The starting design is a 74-residue minibinder that sets its second and third helices against a 2'-5' RNA ligase family protein from Bacteroidota.

Target sequence: MDKDPQILDILLDDDSHHYFTRLRNQYFPKHCNYLEAHLTLFHKLPSSNSFIHKTLTAVCKRPVLLLEVTAVKNIGNGVAFEVKSAELSALHKKLQQEFARFLGRQDSNKLWPHITIQNKVTAFKALQTHQTLQQDFKPFSIEARGIGSWLYKGGPWEKVSDYLFETSASL

Starting design: VSERFREIVLRIFEKVMERGFSDDEHFKALAFEEFAKYDFTEEEWELVDEVVNEFTDTGGYDEDVEEFVLNFLQ

Predicted starting complex, target first:
Amino acid sequence: MDKDPQILDILLDDDSHHYFTRLRNQYFPKHCNYLEAHLTLFHKLPSSNSFIHKTLTAVCKRPVLLLEVTAVKNIGNGVAFEVKSAELSALHKKLQQEFARFLGRQDSNKLWPHITIQNKVTAFKALQTHQTLQQDFKPFSIEARGIGSWLYKGGPWEKVSDYLFETSASL
Amino acid sequence: VSERFREIVLRIFEKVMERGFSDDEHFKALAFEEFAKYDFTEEEWELVDEVVNEFTDTGGYDEDVEEFVLNFLQ
Repeated sequence: MDKDPQILDILLDDDSHHYFTRLRNQYFPKHCNYLEAHLTLFHKLPSSNSFIHKTLTAVCKRPVLLLEVTAVKNIGNGVAFEVKSAELSALHKKLQQEFARFLGRQDSNKLWPHITIQNKVTAFKALQTHQTLQQDFKPFSIEARGIGSWLYKGGPWEKVSDYLFETSASL
Repeated sequence: VSERFREIVLRIFEKVMERGFSDDEHFKALAFEEFAKYDFTEEEWELVDEVVNEFTDTGGYDEDVEEFVLNFLQ
């Protein structure tokens, strides 16, 4: 298989997606800011895989998830928001078990959920951004609406499909 | 580089290795939380940046951490 690998991320509610993407546009260097804000679940899965498709369809038959944005973290050459949710961690662990035969080392680790809004800057610049954002930070909730599937194109991501969770009104 | 600076780097790397982490970014988040407790100069922050990135880029996790730090920070 010489096809581009599949990436899975969390589909955030629209307001949260806009909020983090606006911060990314403000703090990420313009010349390499190819992506909108995202919370990655898996970095490298086979593309065009019917088992993965069926598994995602099945596990997404569930209510939307509430996630807690708990901290602003300096990640060395950038800044990310730390996210916590027991339900997200359980979903990720279940998917790791289902996808075990496909996983490389990175995707086999316990998930550290986070949303990066700055990278590819100096450590000194990242320190300054972290100090700025930390000053006014207070934890807040965001909503996971589903799982997005993408192809990795060597930098940019190309959308394949969305797997939506169910709202309580549509269950 | 001073012996004090080198010992700080080693202690922090060993602490994060013992605690555990999910990936390179998580290692860096944990390490930089510890580094932030020190009042480093800009030049010292550049050294932190270099040693952390070399450690994560080369997979120094699988090697002797003390040997790595002593060799990289002379």

The binder's helix 2 lies across the target's Lys73 to Gly76 stretch and Trp112, with binder Glu33 forming a salt bridge to Lys73. Helix 3 meets target Asn77 and a helical patch of Ala123, Phe124 and Leu127, while a binder loop reaches target Asn109 and Lys110. All structures and outcomes here are computed, with nothing measured in a lab. Each variant is made from the best design so far, the baseline, and compared with it.

Would E42D, which shortens a helix 3 glutamate resting against target Phe124, hurt the binder's grip?

Prediction: No, binding should hold steady, and the baseline stays. Asp42 only grazes Phe124, suggesting that the glutamate's contact with the ring contributes little.

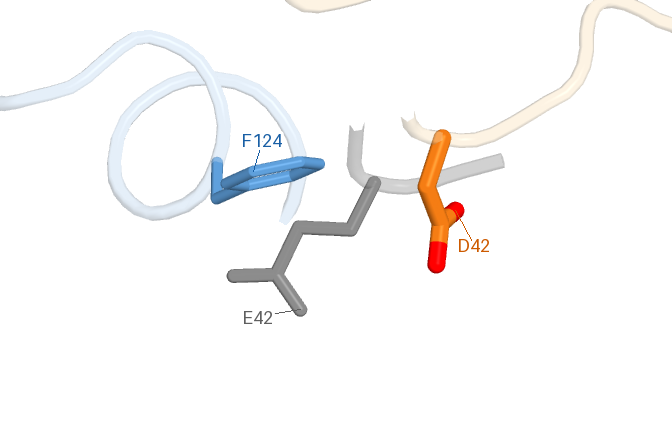
E42D beside target Phe124, with the old side chain in gray, the new one in orange and target residues in blue. The close-ups each come from a single predicted structure, whose polar contacts are dashed; the text goes by what most predictions agree on, which may be fewer bonds.

How does binding change with K28I, which replaces a helix 2 lysine lying against target Ile75?

Prediction: It erodes binding, so Lys28 stays. The complex can no longer be modelled with confidence, leaving no reliable contacts to explain the loss.

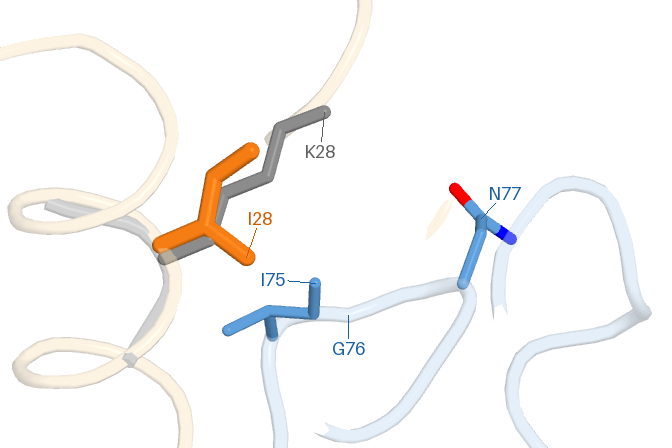
K28I with target Ile75, Gly76 and Asn77.

Where should W45Y rank against the baseline, given that this helix 3 tryptophan touches target Leu127?

Prediction: Far above it, and the edit is carried forward. Tyr45 reaches target Ala123 and Phe124 as well as Leu127, although binder Asp49 loses its hydrogen bond to the Ala123 backbone. The smaller ring probably settles more comfortably into this nonpolar patch.

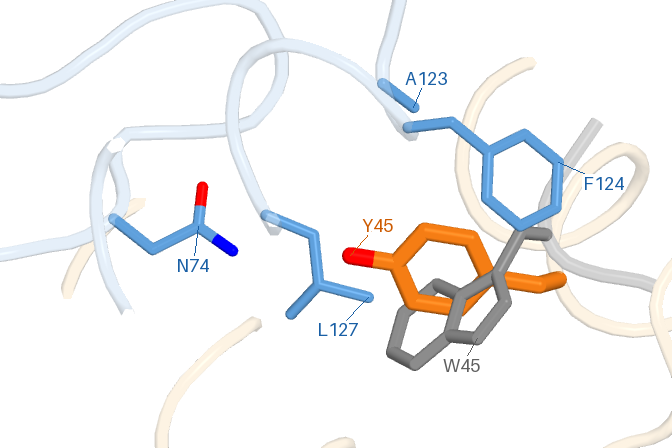
W45Y with target Asn74, Ala123, Phe124 and Leu127.

Would E42L, putting leucine in place of the glutamate against target Phe124, loosen the binder's hold?

Prediction: No, it would improve it, and Leu42 joins the baseline. The leucine makes no consistent target contact in this model, so the contacts do not explain the gain. Since aspartate made little difference earlier, removing a charge beside a nonpolar patch may be what helps.

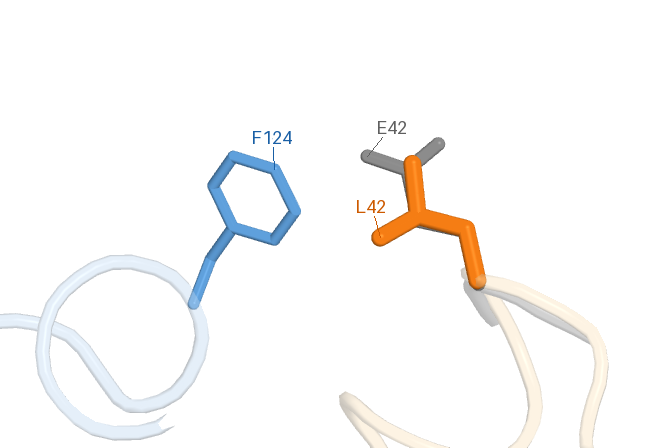
E42L beside target Phe124.

What does E25F do to binding, when the helix 2 glutamate it replaces touches target Ile75 and hydrogen bonds to His114 and Asn119?

Prediction: It boosts binding, and the edit is kept. Phe25 gives up those hydrogen bonds but stays against Ile75, and binder Leu42 now meets target Phe124. Burying a carboxylate means stripping away its water, a cost the hydrogen bonds may not have repaid.

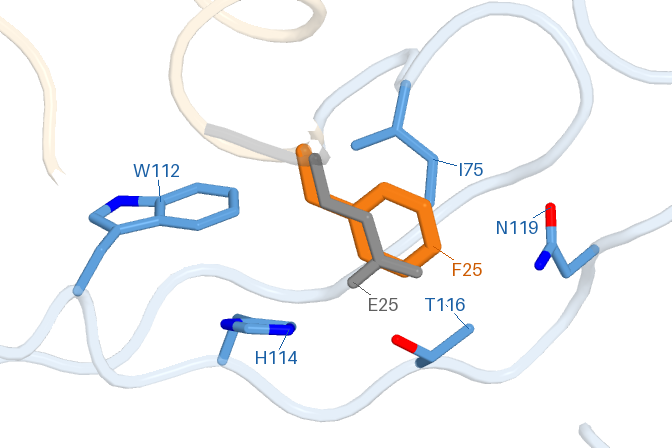
E25F with target Ile75, Trp112, His114, Thr116 and Asn119.

How should A29E be ranked, with glutamate replacing a helix 2 alanine nestled against target Lys73 and Trp112?

Prediction: Far below the baseline, which keeps Ala29. No trustworthy bound arrangement emerges. A salt bridge to Lys73 might look possible, but there is probably too little room for a longer, charged side chain.

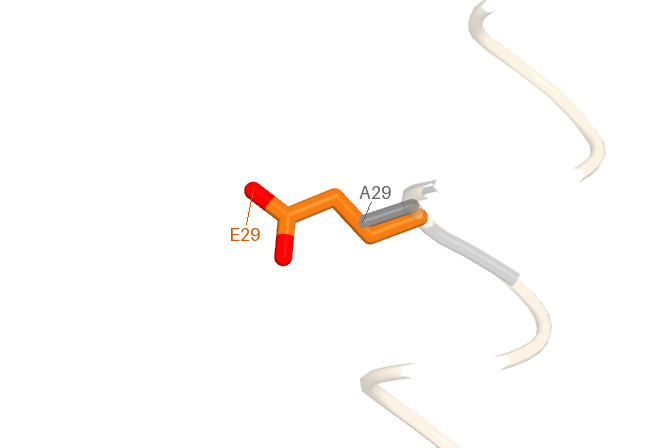
A29E, with the old binder laid onto the new pose and no target residue close enough to draw.

Would H26I, swapping out the helix 2 histidine that leans on target Trp112, hurt the grip?

Prediction: Yes, it would weaken binding sharply, so His26 stays. The binder's placement becomes uncertain, which makes any explanation tentative. A flat histidine ring may fit against tryptophan in a way that branched isoleucine cannot.

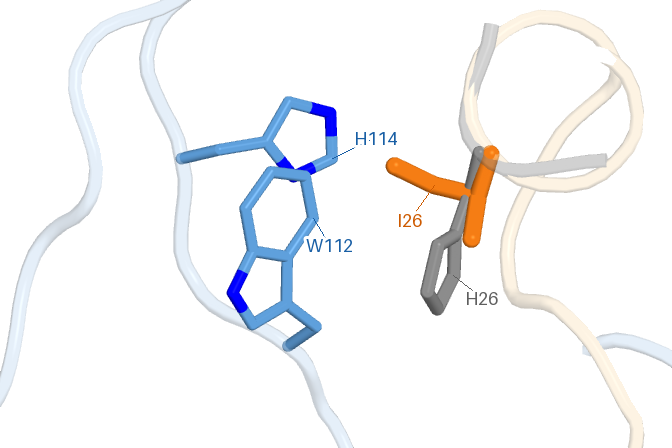
H26I with target Trp112 and His114, the old binder laid onto the new pose.

Binder Ser22, in a loop, touches target Trp112 and hydrogen bonds to Asn109 and the backbone of Lys110. How does S22A affect binding?

Prediction: It leaves binding about as it is, and the baseline is unchanged. Ala22 keeps the Trp112 contact and the Asn109 bond, which uses the binder's backbone. The Lys110 bond disappears with the hydroxyl and seems dispensable.

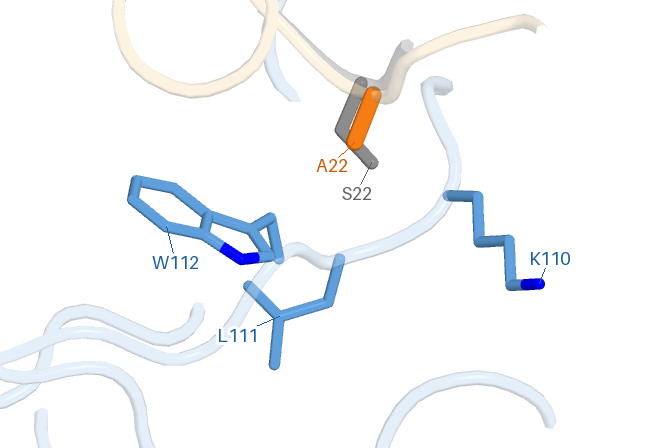
S22A with target Lys110, Leu111 and Trp112.

Where does D49K rank, reversing the charge of a helix 3 aspartate that hydrogen bonds to target Asn77 and touches Ala123?

Prediction: Far below the baseline, so it is dropped. Lys49 lies against target Gly76, Asn77 and Ala123, and binder Glu46 gains contacts with target Thr122 and Ala123. However, binder positions 49 and 53 both lose their hydrogen bonds to Asn77, which likely matter more than the added contacts.

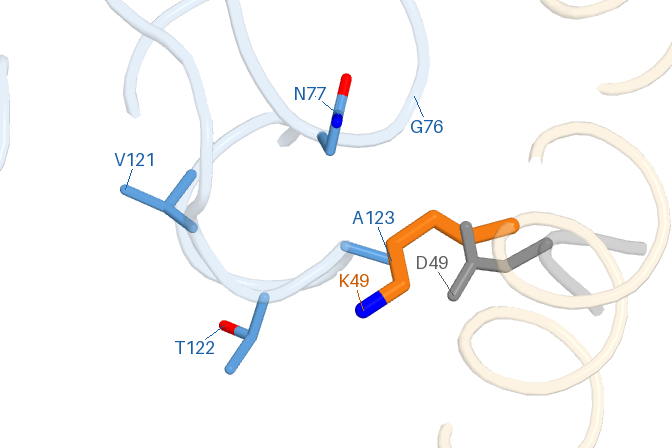
D49K with target Gly76, Asn77, Val121, Thr122 and Ala123.

Would F32V, shrinking the helix 2 phenylalanine that covers target Asn74 and Gly76, cost the binder some grip?

Prediction: Yes, it would weaken binding, and Phe32 stays. Val32 reaches only Asn74. Elsewhere, binder Ala29, Leu42 and Tyr45 lose their respective links to target Lys73, Phe124 and Asn74, while binder Ser22 and Phe25 gain contacts. The broad ring may help seat both helices.

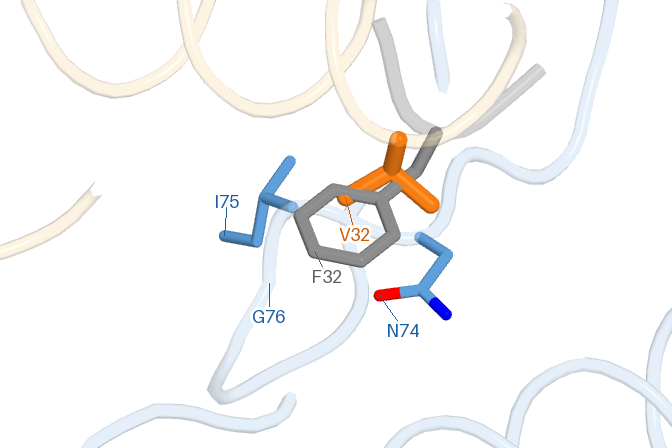
F32V with target Asn74, Ile75 and Gly76.

What happens to binding with D49N, which neutralizes the aspartate bonded to target Asn77 and touching Ala123?

Prediction: It stays much the same, and the baseline keeps Asp49. Asn49 preserves both interactions. Taken with the lysine result, this suggests that a short hydrogen-bonding side chain matters more here than a negative charge.

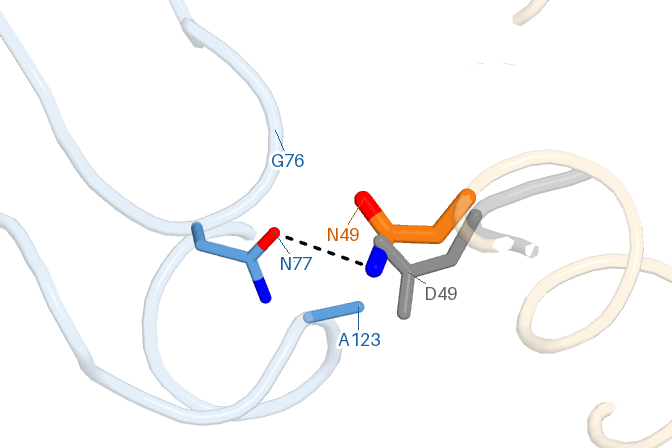
D49N with target Gly76, Asn77 and Ala123.

How should K28L rank, with leucine taking over from the lysine alongside target Ile75?

Prediction: Below the baseline, so it is set aside. Leu28 still touches Ile75, and the contacts alone do not account for the drop. Lysine may offer reach or charge that leucine lacks.

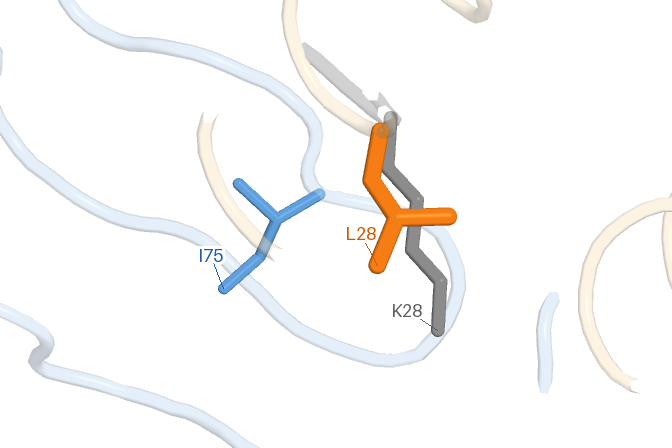
K28L beside target Ile75.

In the current baseline, binder Tyr45 hydrogen bonds to target Asn74 and touches Ala123 and Leu127. Would Y45L hurt the grip?

Prediction: No, binding should hold steady, and Tyr45 remains. Leu45 sits against target Ala123 and Phe124 without the hydrogen bond. Nonpolar fit from something smaller than tryptophan seems to be the main requirement.

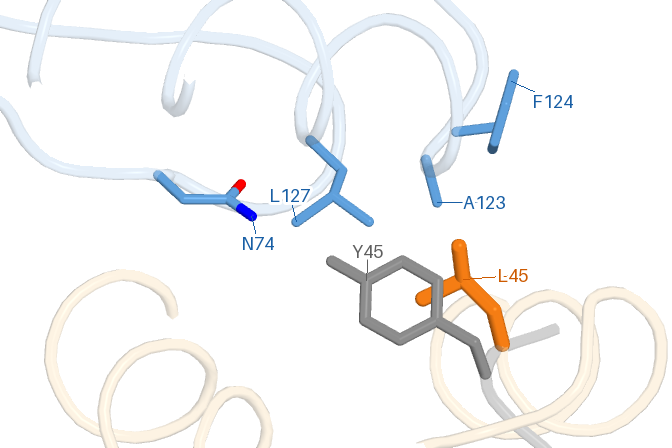
Y45L with target Asn74, Ala123, Phe124 and Leu127.

How does R6K change binding, given that this helix 1 arginine has no lasting contact with the target?

Prediction: It leaves binding essentially as is, and the baseline stands. Lys6 makes no regular contact either, as expected of a like-for-like swap away from the interface.

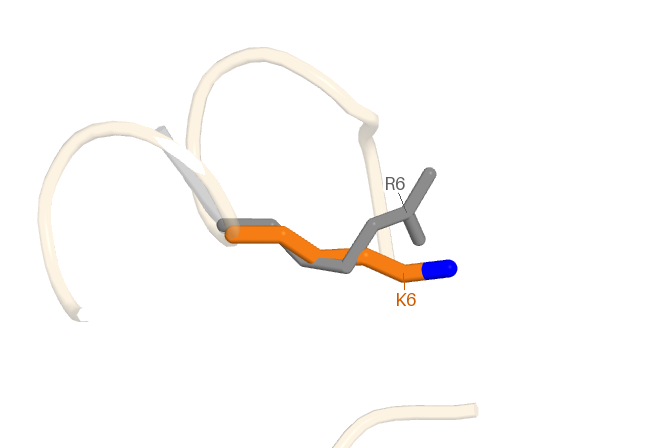
R6K, with no target residue close enough to draw.

Where should K28V rank, with valine replacing the lysine that flanks target Ile75?

Prediction: Far below the baseline, so Lys28 is retained. The binder cannot be placed reliably. Leucine, isoleucine and valine all fall short, pointing to lysine's length or charge. The latter two also branch close to the backbone, which suits helices poorly and may explain their uncertain placement.

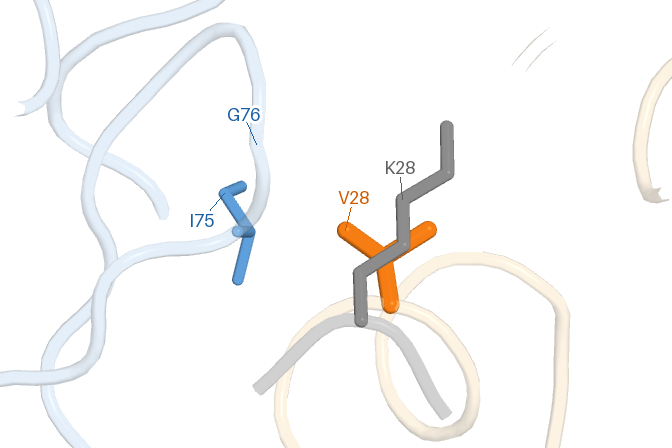
K28V with target Ile75 and Gly76.

The best design overall is W45Y/E42L/E25F, with a confidently modelled interface and predicted binding far better than that of the starting design.

Final design: VSERFREIVLRIFEKVMERGFSDDFHFKALAFEEFAKYDFTLEEYELVDEVVNEFTDTGGYDEDVEEFVLNFLQ

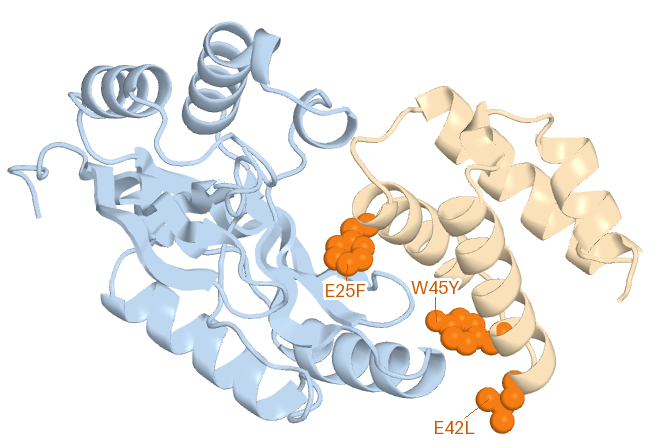
The final complex, with the target in pale blue, the binder in pale orange and side chains that differ from the start as orange spheres.

Against this target, the predictions favor nonpolar side chains of the right size: phenylalanine at binder position 25 beside target Ile75, leucine at 42 near target Phe124, and tyrosine or leucine at 45 on the patch around target Ala123. On the binder's helix 2, they favor keeping the His26 ring and small Ala29 against target Trp112, long, charged Lys28 beside target Ile75, and broad Phe32 over target Asn74 and Gly76. Binder position 49 is best served by aspartate or asparagine, hydrogen bonding to target Asn77 alongside binder Asn53.

Binder positions 6 and 22 tolerate the mild swaps tried, and the Glu33 salt bridge is untested. The predictions argue against branched aliphatic replacements at binder positions 26, 28 and 32, glutamate at 29, tryptophan at 45 and lysine at 49.